Q: How does a nanobody grip a surface where charged side chains lie among hydrophobic ones? That is the problem at this site on Phl p 2, a pollen allergen of timothy grass, Phleum pratense.

The target: VPKVTFTVEKGSNEKHLAVLVKYEGDTMAEVELREHGSDEWVAMTKGEGGVWTFDSEEPLQGPFNFRFLTEKGMKNVFDDVVPEKYTIGATYAPEE

The starting nanobody: EVQLLESGGGEVQPGGSLRLSCAASGFPIRRSWMSWYRQAPGKQREWVSEIFLAGYILYAESVKGRFTISRDNAKNTLYLQMSSLRAEDTAVYYCAKETAYSYSEITYHWGQGTLVTVKP

Folding the sequences together gives this model.
Amino acid sequence: VPKVTFTVEKGSNEKHLAVLVKYEGDTMAEVELREHGSDEWVAMTKGEGGVWTFDSEEPLQGPFNFRFLTEKGMKNVFDDVVPEKYTIGATYAPEE
Amino acid sequence: EVQLLESGGGEVQPGGSLRLSCAASGFPIRRSWMSWYRQAPGKQREWVSEIFLAGYILYAESVKGRFTISRDNAKNTLYLQMSSLRAEDTAVYYCAKETAYSYSEITYHWGQGTLVTVKP
Repeated sequence: VPKVTFTVEKGSNEKHLAVLVKYEGDTMAEVELREHGSDEWVAMTKGEGGVWTFDSEEPLQGPFNFRFLTEKGMKNVFDDVVPEKYTIGATYAPEE
Repeated sequence: EVQLLESGGGEVQPGGSLRLSCAASGFPIRRSWMSWYRQAPGKQREWVSEIFLAGYILYAESVKGRFTISRDNAKNTLYLQMSSLRAEDTAVYYCAKETAYSYSEITYHWGQGTLVTVKP
């Protein structure tokens, strides 16, 4: 079982990404997104139940990179976790 | 060009207070993981505090309850309010911007540092 997983939630589209982020034994304090080709990280909005969202004025460019801080103080960065052509409801995990 | 310029260091009596400032240019601090580190003579640089994009804050145990990190996004400035200072807080204090391009390479952009001396 991976320590962290990203599940693409219903409602995600080209301008709105919603991901359920689960981390073994911990919860997310902040989740941040970086689009393919961008050199900028942006904070995602905390929703309910471990869901994090981001709304964009322009179509989002995948694959998507994530970095995060957990409530217990773990920091990590994972590239290319959610593919450009993701499937709604699919769960993605970085390779260990 | 990324630049970080610390100020506000000086000599202070035990139990005293100081406010450190870090003026940032070349990037918006609201979009960066910003931190304070310190290095005492003969010791390795140690982490003190960090503030994250959405404002979540962490402190080293040794400074909890005594130090407060904050930022002013409009002035692009990071602060460290230090109170109840002790001799062991004597160090050069550095402002840092965390630069993370991939999982295996997390690096920092550092300021020049500002000296805090707590005199007996």

A: It has to cover nonpolar surface while finding partners for the charges it shields from water. The structures and binding effects described here may be plausible, but all are computed rather than measured.

At the start, the binder's CDR1 sets Arg31 against target Glu40, and Trp33 against target Glu32, Arg67, Phe68 and Lys75. The CDR2 backbone hydrogen-bonds to target Glu30. Binder Glu50 and Glu98 pair with target Lys75, while Tyr103 in CDR3 rests on target Asn76 and Phe78.

Q: What does R31H/Y56T/A100L/S102R do to the binder?

A: Predicted affinity is higher, and this variant becomes the current lead. In CDR2, Thr56 gives up tyrosine's contact with target Ala29 but adds a hydrogen bond to target Glu30, whose carboxylate suits a hydroxyl. Binder His31 stays against target Glu40 without the salt bridge. In CDR3, Leu100 loses a backbone bond to target Trp41, and Arg102 settles against target Asp79. No substitution can be credited alone.

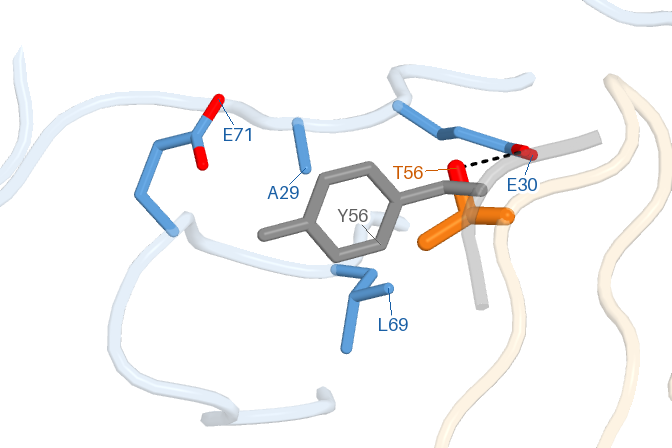
Y56T near target Ala29, Glu30 and Leu69, with the old side chain gray, the new one orange and target residues blue. The close-ups each come from a single predicted structure, whose polar contacts are dashed; some don't hold up in repeat predictions, and the text doesn't count them.

Q: And S32N/E98Q/S104G on that lead?

A: It is predicted to be neutral, so the lead stays. Binder Gln98 loses the salt bridge to target Lys75, and Gly104 loses serine's hydrogen bond to the backbone of target Val77. Binder position 32 still only grazes target Arg67. New CDR2 contacts, from Leu53 to target Glu32 and Leu58 to target Leu69, may compensate.

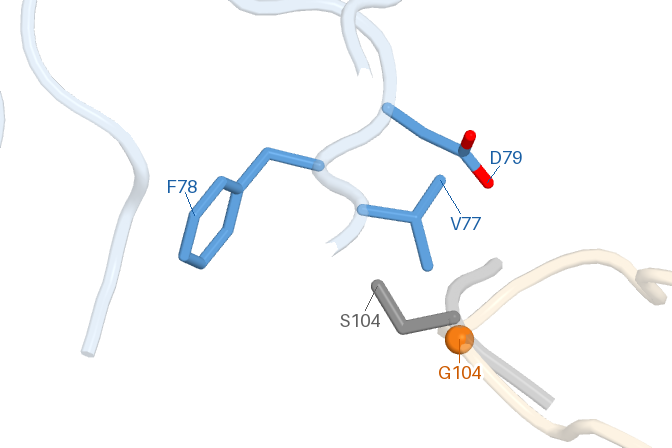
S104G beside target Val77, Phe78 and Asp79.

Q: What about E98Q/Y103G?

A: The calculation strongly disfavors it. In the lead, Glu98 pairs with target Lys75 and the Tyr103 backbone bonds to target Asp79. The variant cannot be placed reliably on the target, so there are no new contacts to explain the result.

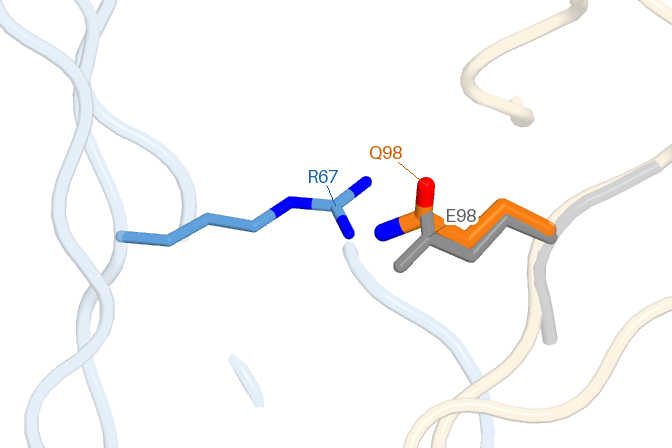
E98Q near target Arg67, with the old binder laid onto the new pose.

Q: How does H31K/E50D/Y103H fare?

A: Predicted affinity is about unchanged, and the lead is kept. Binder Lys31 restores the salt bridge to target Glu40, and the shorter Asp50 still reaches target Lys75. His103 in CDR3 hydrogen-bonds to target Asn76, Glu96 and the Val77 backbone. However, binder Gly55 and Thr56 lose their backbone bonds to target Glu30, perhaps cancelling the gains.

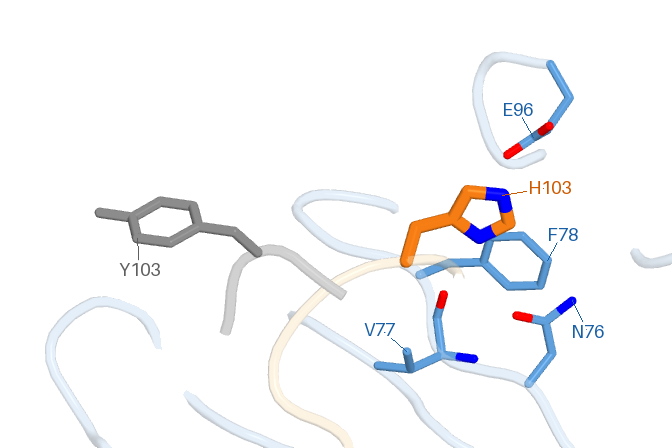
Y103H among target Asn76, Val77, Phe78 and Glu96, with the old binder overlaid on the new pose.

Q: What happens with W33Y/L53R/G55S/Y103D?

A: It is predicted to impair binding severely. The lead's Trp33 and Leu53 both lie against target Glu32, with the leucine also covering target Trp41 and Val42. A smaller ring and a charge in place of leucine could spoil that fit. But the new pose is too uncertain to tell, and binder positions 55 and 103, which supplied backbone bonds, change too.

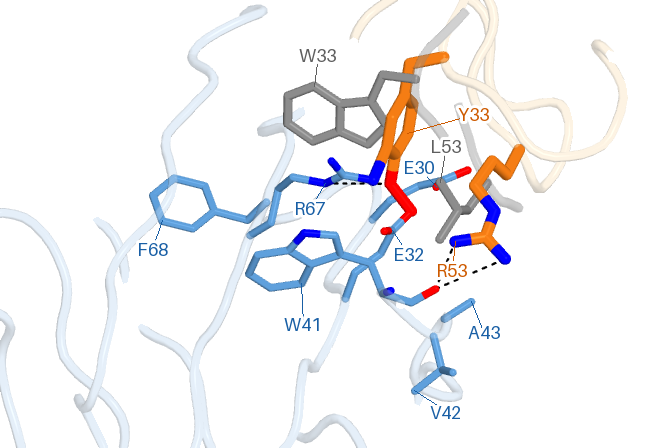
L53R and W33Y near target Glu32, Trp41, Val42, Arg67 and Phe68.

Q: And H31I/G55N/R102Y?

A: The calculation has no clear preference, so the lead stands. Binder Ile31 still lies against target Glu40, and Asn55 keeps the backbone bond to target Glu30. Binder Tyr102 loses arginine's contact with target Asp79, but neighboring Tyr103 now leans on that residue. Binder Arg30 gains a salt bridge to target Glu40, while Trp33 loses packing against target Glu32. These exchanges seem to balance.

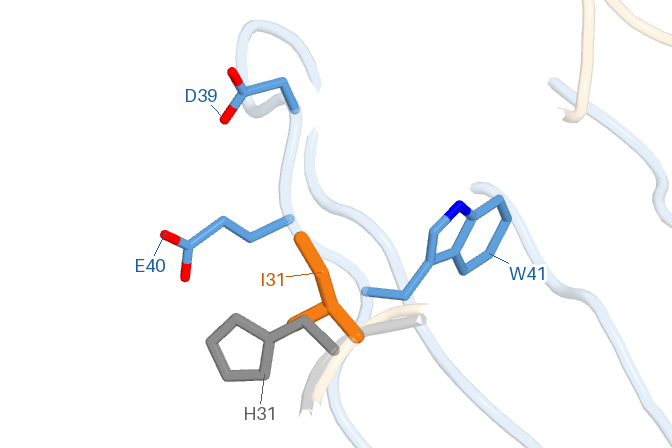
H31I beside target Asp39, Glu40 and Trp41.

Q: What does E98Q/Y103G/S104G give?

A: A neutral prediction, leaving the lead in place. Binder Gln98 holds target Lys75 by a hydrogen bond instead of a salt bridge, while the glycines give up bonds to target Asp79 and Val77. Only S104G separates this from the strongly disfavored E98Q/Y103G, so it offsets the penalty in that setting, possibly by letting CDR3 bend differently.

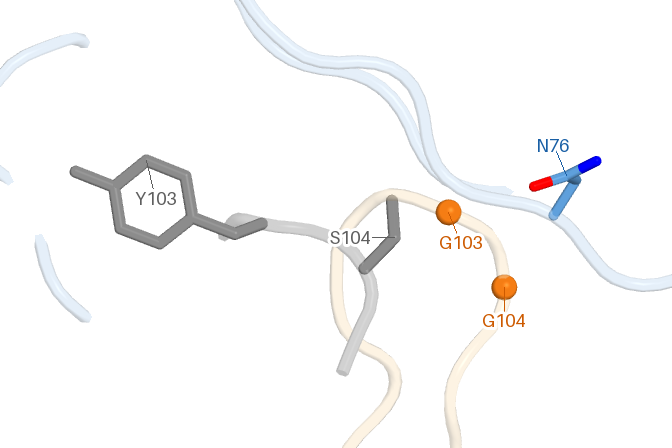
S104G and Y103G near target Asn76, with the old binder superimposed on the new pose.

Q: How about S32N/E98Q/R102S?

A: Predicted affinity is lower. Binder Gln98 loses the pairing with target Lys75, the short Ser102 scarcely reaches target Asp79, and binder Asn32 remains peripheral. S32N/E98Q is tolerated alongside S104G, so the difference may lie in losing Arg102, lacking Gly104, or both.

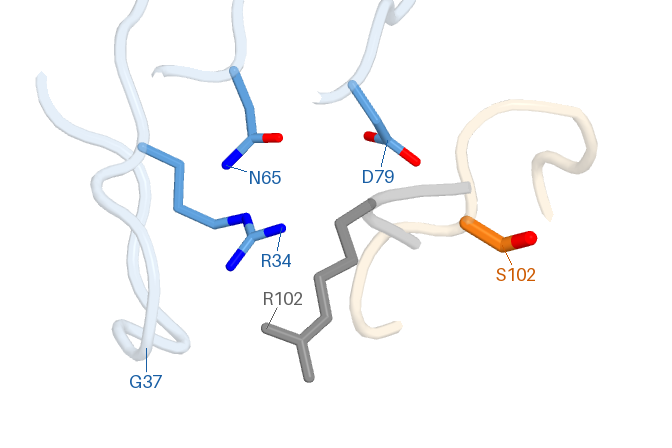
R102S with target Arg34, Gly37, Asn65 and Asp79.

Q: And P28S/S104G?

A: This pair is predicted to be beneficial and joins the current lead. Position 28 in CDR1 has no lasting target contact before or after. Binder Gly104 gives up the hydrogen bond to target Val77 and only brushes target Asn76. The contacts do not explain the gain, though altered loop flexibility might.

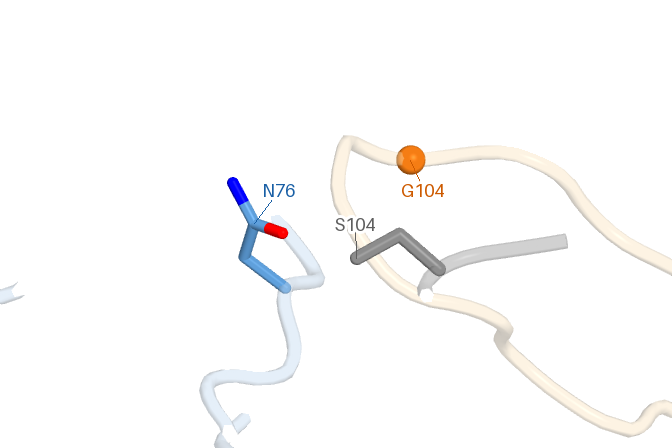
S104G near target Asn76, with the old binder laid onto the new pose.

Q: What follows from T56R/Y101L/R102H/Y103G?

A: It is predicted to destabilize the complex. Binder Arg56 gains a salt bridge to target Glu71 but loses threonine's side-chain and backbone hydrogen bonds to target Glu30. In CDR3, Leu101 stays marginal, His102 engages target Val77 and Phe78, and the glycines bond to target Asn76. The loss at Glu30 may outweigh these additions.

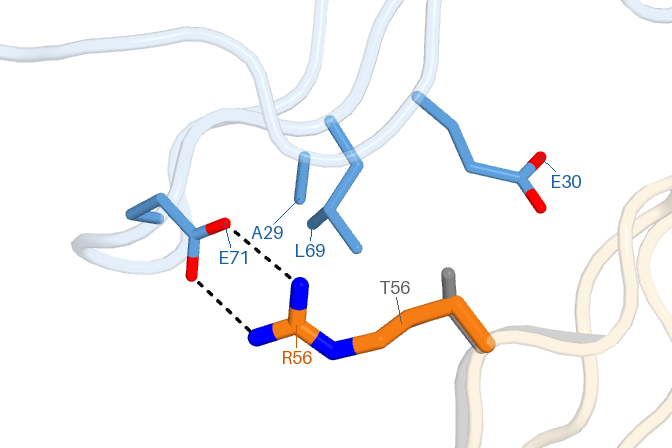
T56R near target Glu30, Leu69 and Glu71.

Q: What about Y103G/E105Y/I106T?

A: It is predicted to improve binding and becomes the current lead. Where binder Tyr103 only skimmed target Asn76, Gly103 makes a backbone hydrogen bond, and binder Arg102 now lies against target Phe78. Glycine plausibly lets the main chain come closer. Binder Tyr105 and Thr106 make no persistent target contact, but could contribute indirectly.

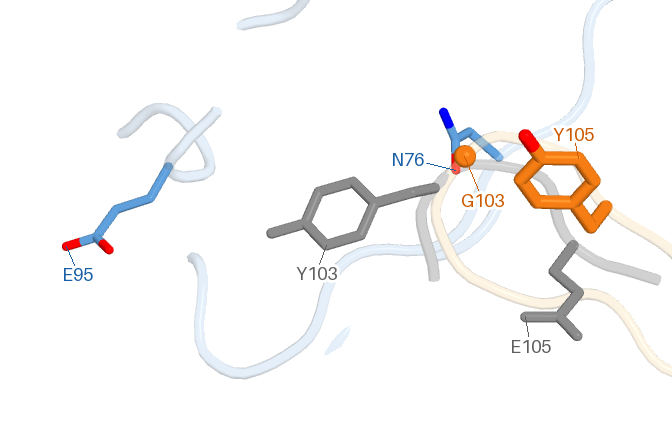
Y103G and E105Y with target Asn76 and Glu95.

Q: How does W33Y/G104Q compare?

A: Its predicted affinity is far lower. Binder Tyr33 hydrogen-bonds to target Glu32 and Arg67 but lacks tryptophan's contact with target Phe68. Binder Gln104 keeps its backbone bond to target Asn76, yet neighboring Gly103 loses its own, and Arg102 leaves target Phe78. The smaller ring, the bulkier loop or both could be responsible.

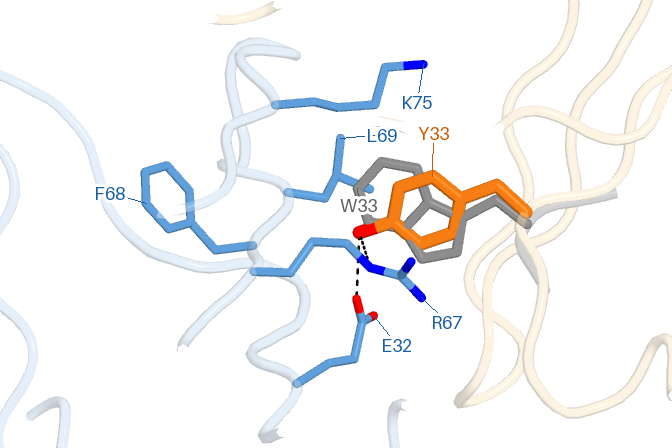
W33Y among target Glu32, Arg67, Phe68 and Lys75.

Q: And H31W/F52T/L100Q/G104W?

A: It is predicted to be strongly deleterious, and the pose shifts. Binder Trp31 loses histidine's hydrogen bonds to target Glu40, Trp41 and Arg67. Binder Phe52 covered target Leu69 and Lys75, and Leu100 covered target Lys75 through Val77; their polar replacements bond elsewhere. Binder Trp104 finds a broad surface including target Tyr23 and Phe78, but binder Leu53 loses much of its footing. The new contacts apparently cannot replace the old.

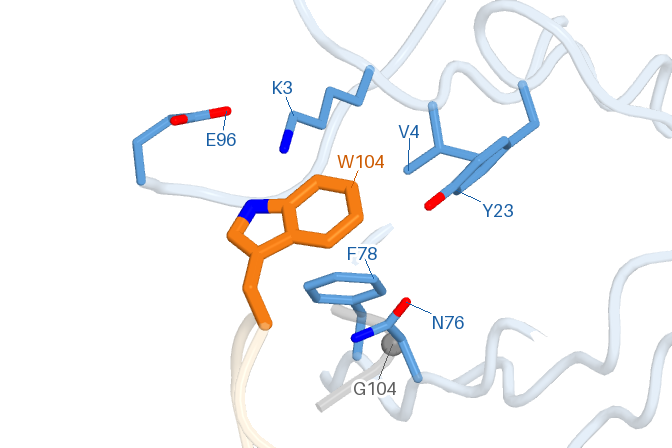
G104W near target Lys3, Val4, Tyr23, Asn76 and Phe78, with the old binder overlaid on the new pose.

Q: What does S32Y/G103Y do?

A: It is predicted to destabilize the complex greatly. Binder Tyr32 makes only glancing contact with target Asp39 and Arg67. In CDR3, Tyr103 loses the backbone bond to target Asn76, and Leu100 comes away from target Lys75 and Asn76. Earlier leads accommodate Tyr103, so its bulk may trouble only this version of the loop, and Tyr32 may also contribute.

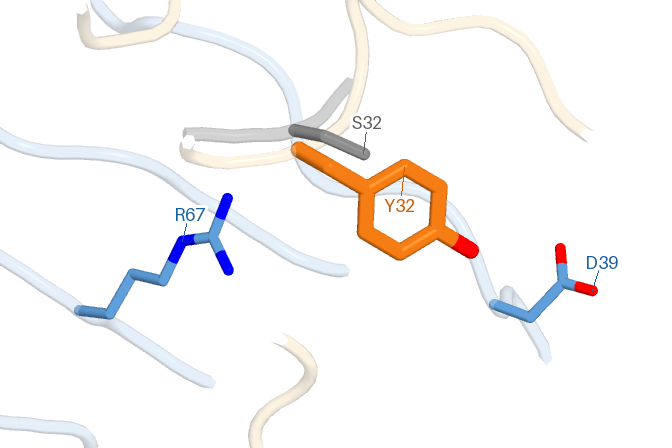
S32Y near target Asp39 and Arg67.

Q: Which design is best overall?

A: The one carrying R31H/Y56T/A100L/S102R, P28S/S104G and Y103G/E105Y/I106T. Its predicted affinity is far higher than the starting nanobody's, and its interface is modelled with confidence.

Its sequence: EVQLLESGGGEVQPGGSLRLSCAASGFSIRHSWMSWYRQAPGKQREWVSEIFLAGTILYAESVKGRFTISRDNAKNTLYLQMSSLRAEDTAVYYCAKETLYRGGYTTYHWGQGTLVTVKP

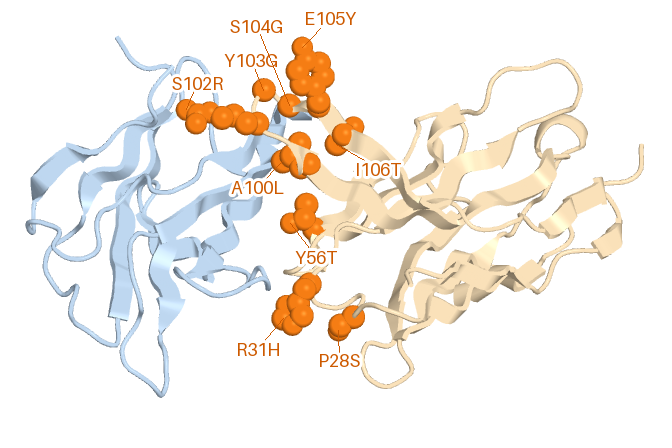
The whole final complex, with the target pale blue, the binder pale orange and side chains that differ from the start as orange spheres.

Q: So what does this target want from a binder?

A: In CDR1, the predictions favor a large aromatic, Trp33, spanning target Glu32, Arg67, Phe68 and Lys75. Position 31 is more tolerant, with histidine, lysine or isoleucine against target Glu40. In CDR2, they favor hydrophobic Phe52 and Leu53, with the loop backbone and the small hydroxyl side chain of Thr56 bonding to target Glu30. Acids at binder positions 50 and 98 meet target Lys75, though glutamine at 98 is tolerated alongside Gly104. In CDR3, the favored arrangement puts Leu100 along target Lys75 through Val77, Arg102 on target Phe78, and the backbones of Gly103 and Gly104 against target Asn76.

The calculation disfavors variants that shrink binder Trp33, put polar residues at 52, 53 and 100, place arginine at 56, or add bulk to the glycine pair. These substitutions all come with others, so each warning is an inference.